Changing a nanobody against a DUF1064 domain-containing protein

Target, a DUF1064 domain-containing protein: MKRSKYGNVPTIGADGVRFASKAEAKRDAELLLLGRANKIHGIQRQPKFDLRVNGRLICRYVGDWSYRDGPAREHNSPLVVEDCKGVQTPAFKIKWALAKALYPAIEWRLTAAGGGYRVAA

Starting nanobody, numbered sequentially along its chain: QVQLQESGGGLVQAGGSLRLSCAASGTLSDFFSVGWYRQAPGKERELVAGIIIGGSTNYADSVKSRFTISRDNAKNTVYLQMNSLKPEDTAVYYCAADSLRIKSKRYWGQGTQVTVSS

Structure prediction before any mutation:
Amino acid sequence: MKRSKYGNVPTIGADGVRFASKAEAKRDAELLLLGRANKIHGIQRQPKFDLRVNGRLICRYVGDWSYRDGPAREHNSPLVVEDCKGVQTPAFKIKWALAKALYPAIEWRLTAAGGGYRVAA
Amino acid sequence: QVQLQESGGGLVQAGGSLRLSCAASGTLSDFFSVGWYRQAPGKERELVAGIIIGGSTNYADSVKSRFTISRDNAKNTVYLQMNSLKPEDTAVYYCAADSLRIKSKRYWGQGTQVTVSS
């Protein structure tokens, strides 16, 4: 595999899904393990958001994952959208800020390269 | 108050089909996601299929290619088309919707029984 200029190496995950980087593949595997342990549920890859203001489409944002942060038996649990980003381009920063403003009930998480998570301000 | 009402459950022979409906009292645009969950006797509730804003869908591995989730925004209804049904699909099926307005809030329907006989 050839690396991108930002050090991303396309990677095939354990279930055969193709990822843009090793960090994304590692995080996906971690999320799948959490799902099997019933710590999270409803994992979706590449959730797509049409970011609209007053009905007008401004741009589209695609996250890396969405999930509920809790077991499926729970009546209520945080709704999470997570992005695994090594480099935050100006376009990404604008889209991320707009998404957070439009959907404040979602818990928006940036996961650093190498795993783990942190709450983005 | 948001209310979700499931319908379309029943008894069906293995290999058959059913279509479940989840009608919402409010507008579907008030939800990030709507999903179908199921719980068989003695088992934990599990996610079967979900659809989120933007139209992306997800499915449990056990139902992929056999079940299809869809929505009709004009009718404020989400559907689960269940094909090639197996006895292990027997469960109470619940509709749940995730609020865009209230953090961590999920609304649940009362459930509809699906029974698949061999």
């Amino acid at each position: 595999m050839k690396r991108s200029k930002y050090g991303n190496v396309p990677t095939i995950g354990a279930d055969g899904v193709r990822f843009a980087s090793k960090a994304e593949a590692k995080r996906d595997a971690e999320l799948l393990l959490l799902g099997r342990a019933n710590k999270i549920h409803g994992i979706q890859r590449q959730p797509k958001f049409d970011l609209r203001v007053n009905g007008r489409l401004i741009c589209r944002y695609v996250g890396d994952w969405s999930y509920r942060d809790g077991p499926a038996r729970e009546h209520n649990s945080p709704l999470v959208v997570e992005d695994c980003k090594g480099v935050q381009t100006p376009a990404f920063k604008i889209k991320w800020a707009l998404a957070k403003a439009l959907y404040p009930a979602i818990e928006w998480r940036l996961t650093a390269a190498g795993g783990g998570y942190r709450v983005a301000a | 108050q948001v209310q979700l009402q499931e319908s379309g459950g029943g008894l069906v022979q293995a290999g058959g089909s059913l279509r479940l409906s989840c009608a919402a009292s409010g507008t579907l645009s008030d939800f990030f996601s709507v999903g179908w969950y199921r719980q068989a006797p003695g088992k934990e509730r599990e996610l079967v299929a979900g659809i989120i804003i933007g139209g992306s869908t997800n499915y449990a591995d056990s139902v992929k290619s056999r079940f299809t989730i869809s929505r009709d925004n004009a009718k404020n209804t989400v559907y689960l088309q269940m094909n090639s049904l197996k006895p292990e699909d027997t469960a109470v099926y619940y509709c749940a919707a995730d609020s865009l307005r209230i953090k961590s809030k999920r609304y649940w329907g009362q459930g509809t029984q699906v029974t698949v006989s061999s």

All structures and outcomes here were computed, and none was measured.

Step 1. With I52V and S56R in CDR2 and R101K in CDR3, the binder scored far below the starting design, the first reference. Its Ile52 had rested against target Gln44 and Pro47, while Ser56 and Arg101 only grazed the surface. The variant could not be placed reliably, so its contacts offered no explanation.

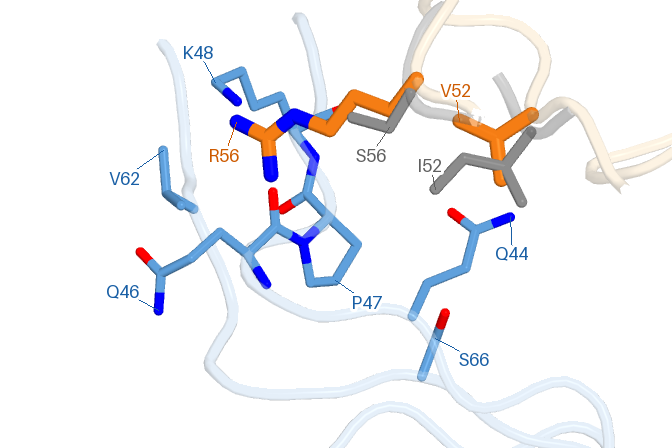
S56R and I52V laid onto the reference pose near target Gln44, Pro47 and Lys48, with old side chains gray, new ones orange and target residues blue. These views use one predicted model apiece and draw its polar contacts as dashes; only those that persist from model to model count as bonds in the text.

Step 2. T57S in CDR2 and R106N in CDR3 were predicted to improve binding, and both entered the reference. Binder Ser57 made a backbone hydrogen bond to target Gln44, which the threonine had only brushed. Binder Asn106 gave up the arginine's hydrogen bond to target His41, but nestled against target Asn76 and hydrogen-bonded with its backbone. It also removed a positive charge from beside target Arg68. Either change could have supplied the gain.

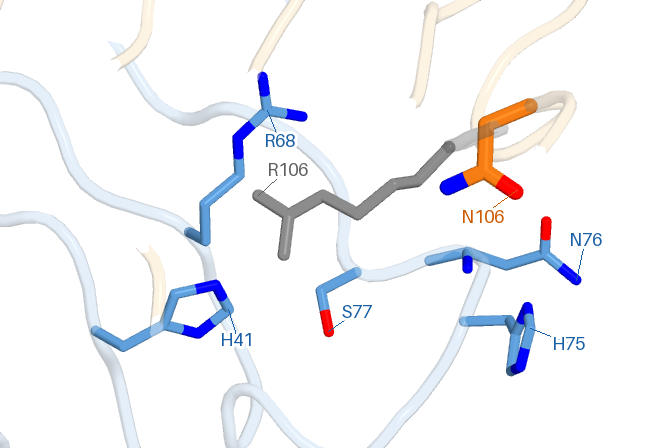
R106N near target His41, Arg68 and Asn76.

Step 3. The CDR2 pair I53V and S56R gave what was expected to be a weaker binder. In the reference, binder Ser56 hydrogen-bonded to target Gln44 and the backbone of Lys48, whereas arginine only skimmed them. The backbone bonds from binder residues 53 and 54 to target Tyr103 and Asp50 also disappeared. The loop seemed to depend on a close fit of its main chain.

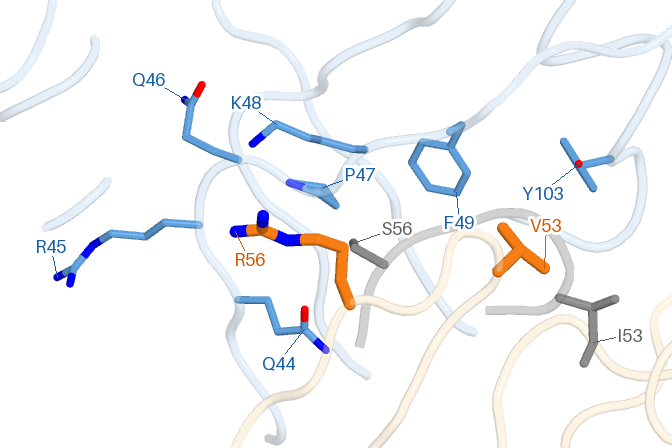
S56R and I53V near target Gln44, Lys48, Phe49 and Tyr103.

Step 4. G54R and S56D, also in CDR2, were predicted to bind far worse. Binder Gly54 and Ser56 had paired backbone to backbone with target Asp50 and Lys48, along a strand. No dependable pose emerged for the variant. Glycine allows tight turns and close approaches, so arginine may have fitted poorly, although the aspartate could also have been responsible.

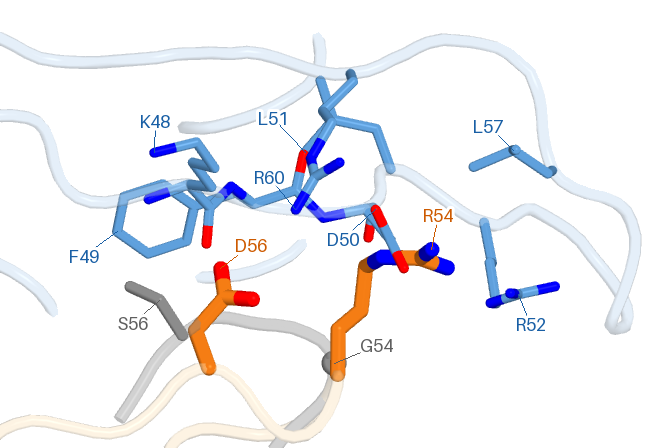
G54R and S56D laid onto the reference pose near target Lys48, Phe49 and Asp50.

Step 5. Combining F32S in CDR1 with S56R put the design far below the reference. Binder Phe32 had lain against target Leu79, Tyr103, Ala105 and Ile106, a largely hydrophobic patch that a small polar serine would cover poorly. That reading remained an inference, since the variant's position was uncertain and binder Ser56 was lost too.

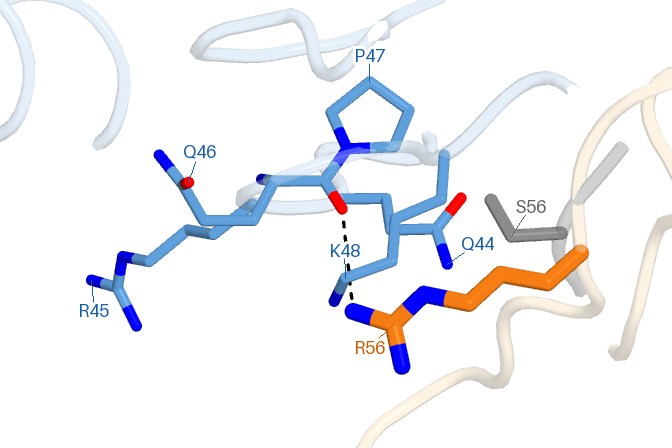
S56R near target Gln44, Pro47 and Lys48.

Step 6. A design carrying I52L and S56N was predicted to bind worse. Binder Leu52 still met target Phe49 but no longer reached Leu79, and Asn56 kept hydrogen bonds to target Gln44 and Lys48. However, the backbone bonds from binder residues 53, 54 and 56 were lost. Even modest changes in shape apparently shifted CDR2 along the target strand.

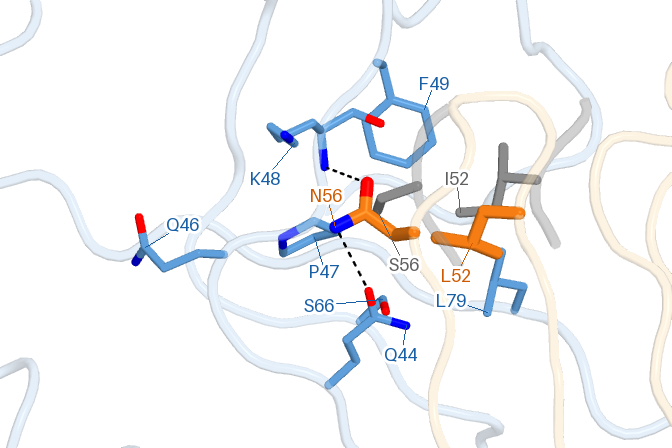
S56N and I52L near target Gln44, Lys48, Phe49 and Leu79.

Step 7. I52V, S56Q and the CDR3 change K103F together made for a much weaker expected binder. They shortened the side chain touching target Phe49 and Leu79, lengthened the one bonded to target Gln44 and Lys48, and put a ring where lysine had met target Ala105. Without a trustworthy pose, their effects could not be separated.

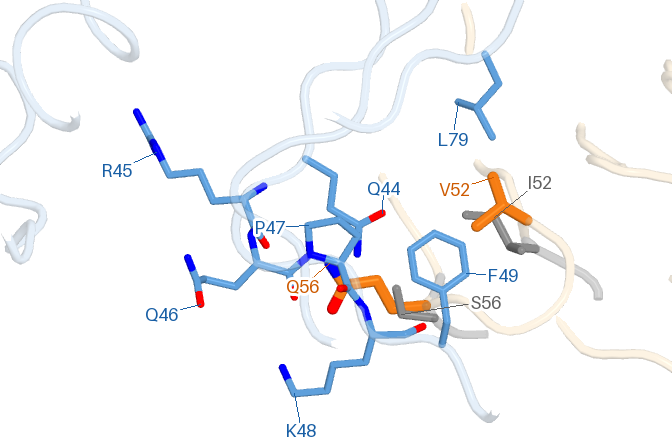
S56Q and I52V laid onto the reference pose near target Gln44, Lys48, Phe49 and Leu79.

Step 8. N58D in CDR2, paired with the reversal N106R, scored below the reference. Binder Asp58 lay against target Gln44 as the asparagine had. Binder Arg106 kept a backbone bond to target Asn76 but brought positive charge back beside Arg68, and binder Phe32 slipped off target Tyr103 and Ala105. Repulsion may have contributed, but the arginine was not tested alone.

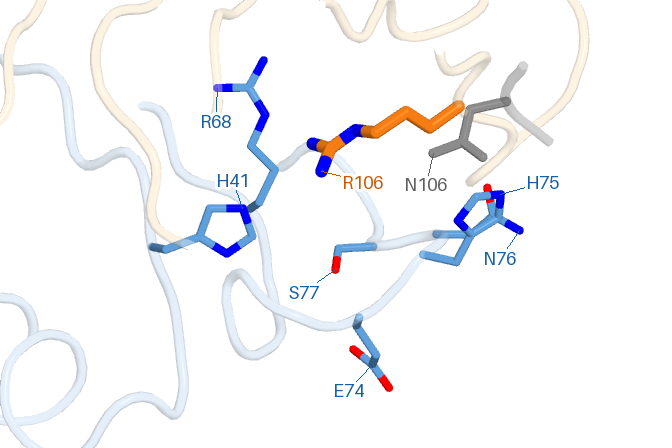
N106R near target His41, Arg68 and Asn76.

Step 9. Predicted binding was far worse after D98S and L100K in CDR3. Binder Asp98 had formed a salt bridge with target Arg68, while Leu100 only lightly touched target Leu102 to Ala105. The variant had no convincing placement. Removing the charge partner of Arg68 while adding a positive charge to the same loop was a plausible cause.

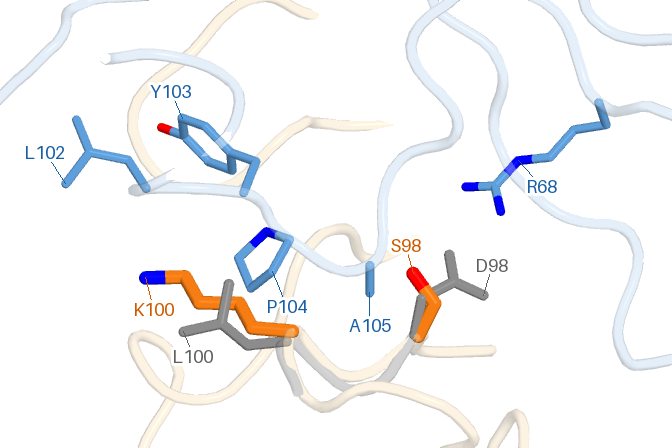
L100K and D98S laid onto the reference pose near target Arg68 and Leu102 to Ala105.

Step 10. The changes S57H and K103L scored far below the reference. Binder Ser57 had made a backbone bond to target Gln44, and binder Lys103 had leaned on target Ala105. In principle histidine could keep that bond and leucine that contact, so the old interactions did not explain the drop, and the new ones could not be modelled with confidence.

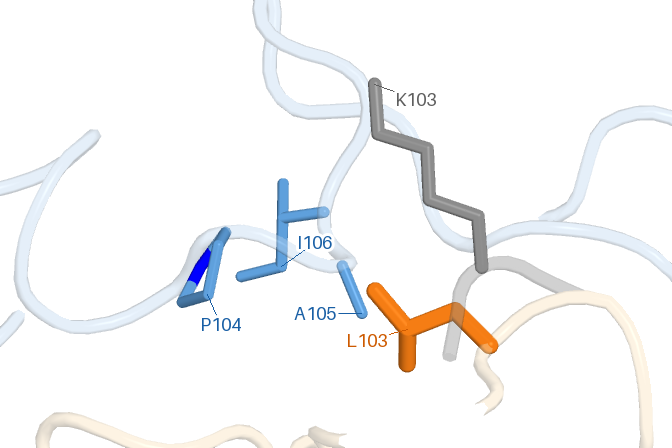
K103L laid onto the reference pose near target Pro104, Ala105 and Ile106.

Step 11. With I52L and K103P, the design was expected to be a weaker binder. Binder Pro103 still touched target Ala105, and Leu52 reached target Pro47 as well as Phe49 and Leu79. Yet binder Ile53 and Gly54 lost their backbone bonds, and Ser56 its bond to target Gln44. Residues 53 and 54 had also let go in step 6, suggesting that leucine at 52 seated the loop differently.

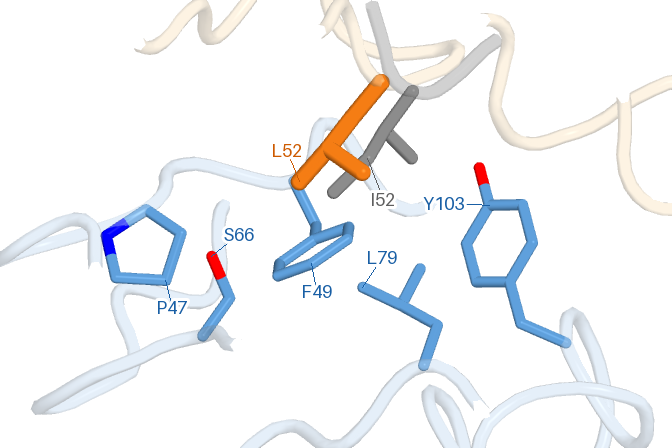
I52L near target Pro47, Phe49 and Leu79.

Step 12. G54V and R101Y were predicted to bind much worse. Binder Tyr101, like the arginine, scarcely met target Ala105. Binder Val54 retained the backbone bond to target Asp50, but its neighbours Ile53 and Ser56 lost their bonds to target Tyr103 and Lys48. A branched side chain in place of glycine may have distorted the surrounding turn.

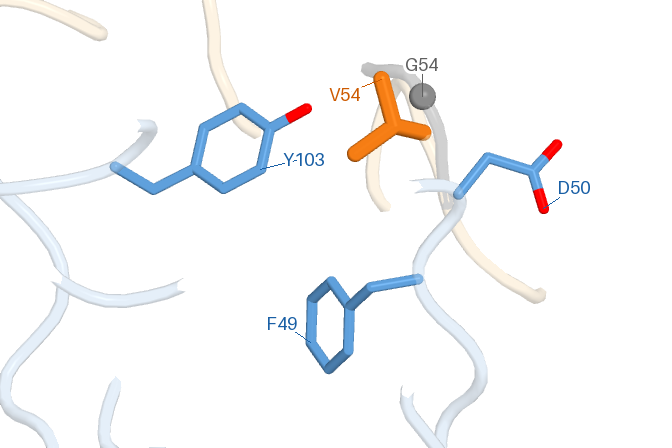
G54V near target Phe49, Asp50 and Tyr103.

Step 13. The CDR3 changes D98G and N106Q left the design far below the reference, with no reliable pose. Glycine could not form the salt bridge to target Arg68, and glutamine lengthened the amide side chain that had fitted against target Asn76. As in step 9, a large drop accompanied the loss of binder Asp98, though again another change came with it.

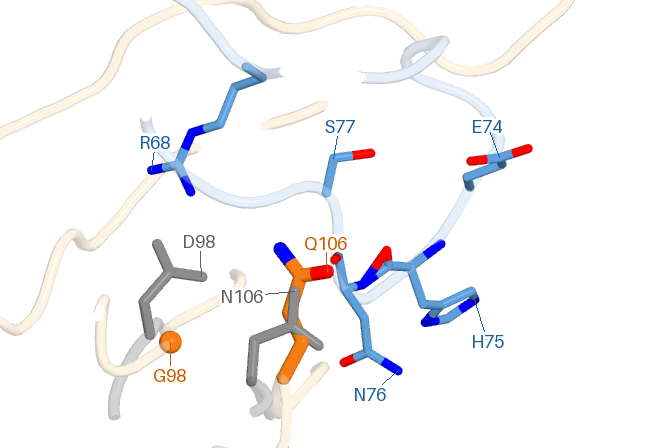
N106Q and D98G laid onto the reference pose near target Arg68 and Asn76.

Step 14. A much weaker binder was expected from G54N and the reversal S57T. Both positions had made backbone bonds, to target Asp50 and Gln44 respectively, and the variant's binding mode was unresolved. Because the starting design had accommodated Thr57, suspicion fell more on the loss of binder Gly54.

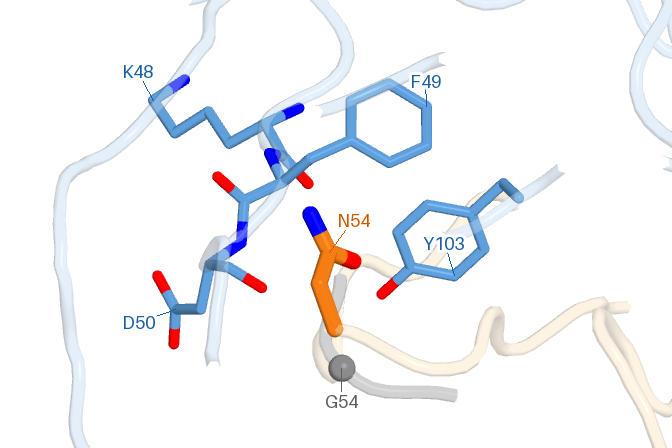
G54N laid onto the reference pose near target Lys48, Phe49, Asp50 and Tyr103.

Step 15. L100Y and S104G in CDR3 scored above the reference and were both carried forward. Where leucine had made only glancing contact, binder Tyr100 lay against target Pro104 and hydrogen-bonded to the backbone of Leu102. Tyrosine suits such a site, offering a flat ring to proline and a hydroxyl to exposed backbone. Binder Gly104 touched the target only lightly but may have eased the loop's fit, and framework Tyr37 gained contact with target His41 and Ala72.

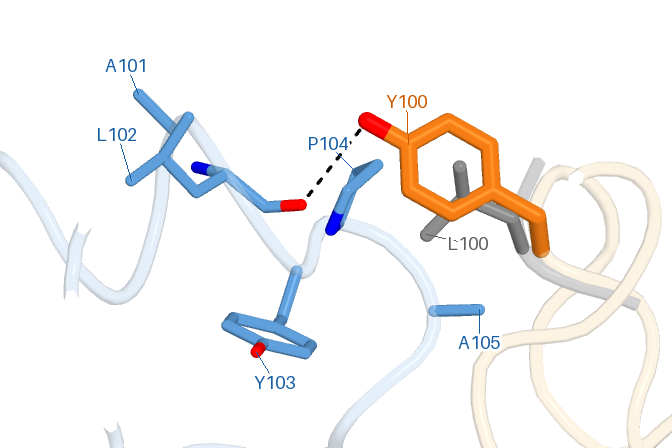
L100Y near target Leu102, Tyr103 and Pro104.

Step 16. S33R in CDR1, with Y100T and G104P, was predicted to bind far worse. Binder Ser33 had hydrogen-bonded to target Arg68, where arginine would bring a like charge. Threonine lacked the ring and reach of binder Tyr100, and proline would stiffen CDR3. Any of these could have mattered, as no credible complex was obtained.

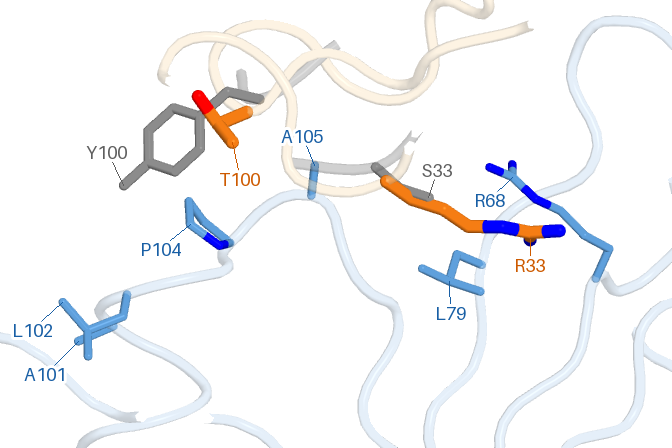
Y100T and S33R near target Arg68, Leu102 and Pro104.

Step 17. With S33F and N58R, the design scored far below the reference. Binder Phe33 traded a hydrogen bond to target Arg68 for contact through its ring. Binder Arg58 stayed on target Gln44, reached Gly42 and bonded to the backbone of Ile43, while binder Asn106 lost its backbone bond to target Asn76. This mixture of gains and losses did not account for so large a drop.

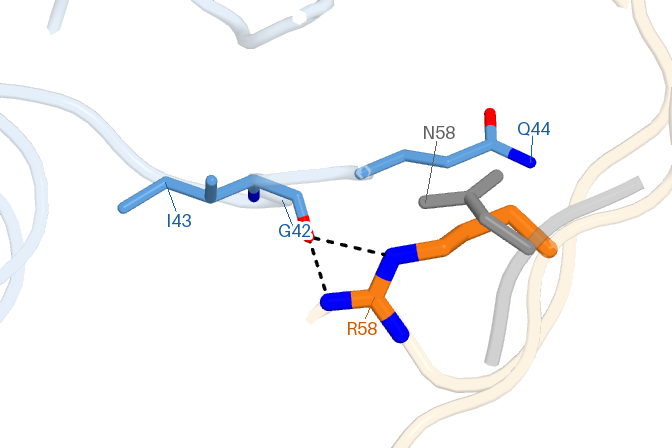
N58R near target Gly42, Ile43 and Gln44.

Step 18. D30R and S33Y in CDR1, together with N106R, were expected to make a stronger binder, and all entered the reference. Binder residue 30 had no lasting target contact before or after. Binder Tyr33 replaced the serine's hydrogen bond with contact against target Arg68; aromatic rings can pair well with arginine, although a ring had not sufficed in step 17. Binder Arg106 also lay against Arg68 despite their like charges, so any repulsion was tolerable here. Binder Gly104 and framework Trp108 gained hydrogen bonds to the backbone of target Ser77 and His75. No single change could be credited.

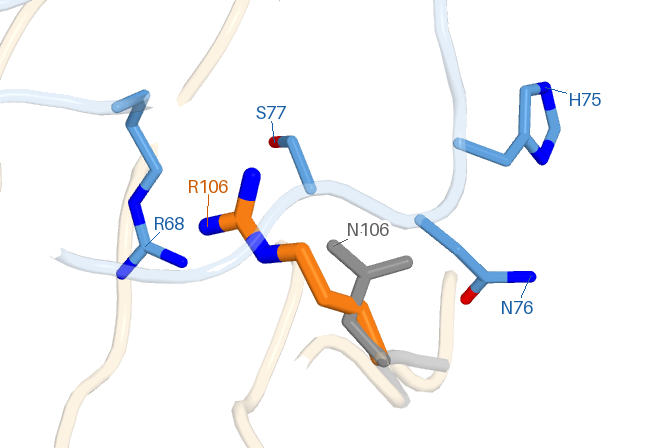
N106R near target Arg68, His75, Asn76 and Ser77.

Step 19. G55V in CDR2, with S99G and R106K in CDR3, was predicted to bind worse. Binder Val55 made fuller contact with target Pro47, Lys48 and Phe49, Lys106 added a hydrogen bond to target Ser77, and residue 99 remained peripheral. However, binder Ile53 and Gly54 lost their backbone bonds, and framework Arg45 its bond to target His75. The added contacts apparently did not repay these losses.

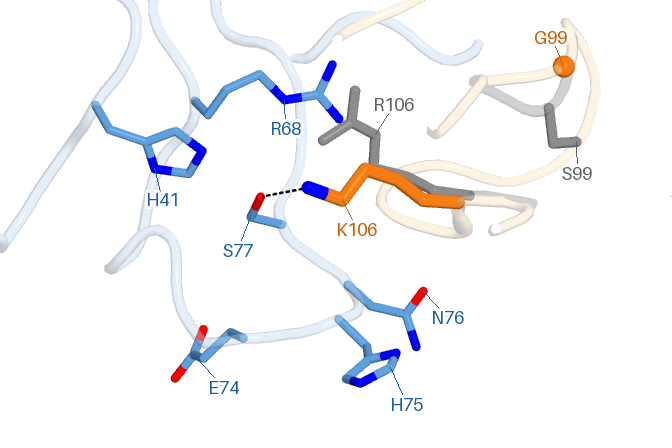
R106K and S99G with target Arg68, Asn76 and Ser77.

The best design was the reference from step 18, which scored far above the start and had a confidently modelled interface. It carried D30R, S33Y, T57S, L100Y and S104G, with position 106 back at arginine.

Final nanobody: QVQLQESGGGLVQAGGSLRLSCAASGTLSRFFYVGWYRQAPGKERELVAGIIIGGSSNYADSVKSRFTISRDNAKNTVYLQMNSLKPEDTAVYYCAADSYRIKGKRYWGQGTQVTVSS

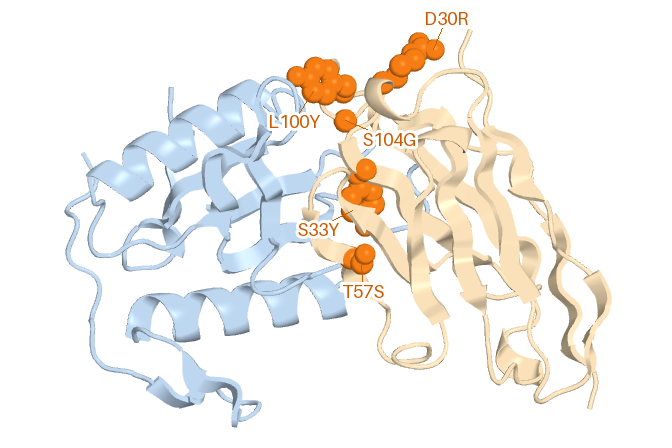
The final complex, with the target pale blue, the binder pale orange and side chains that differ from the start as orange spheres.

For this target, the predictions favored a close-fitting CDR2 whose backbone bonded to target Gln44, Lys48, Asp50 and Tyr103. That meant isoleucine at binder positions 52 and 53, glycine at 54 and 55, and serine at 56 and 57. Every design that enlarged residue 54, 55 or 56 fared worse.

They also favored aromatic side chains: binder Phe32 on the patch around target Leu79 and Ile106, and binder Tyr100 against target Pro104. Target Arg68 was best served by an acidic partner at binder position 98, with Tyr33 alongside. Binder Gly104 and Arg106 held target Ser77 and Asn76 through backbone bonds, though the preferred side chain at 106 depended on the accompanying changes. Binder Lys103 formed a salt bridge with target Glu107, while framework Tyr37, Arg45 and Trp108 engaged target His41 and His75.

Since changes always came in groups, these preferences remained inferences. The predictions argued against removing binder Phe32 or Asp98, and above all against adding side-chain contacts at the expense of CDR2's backbone hydrogen bonds.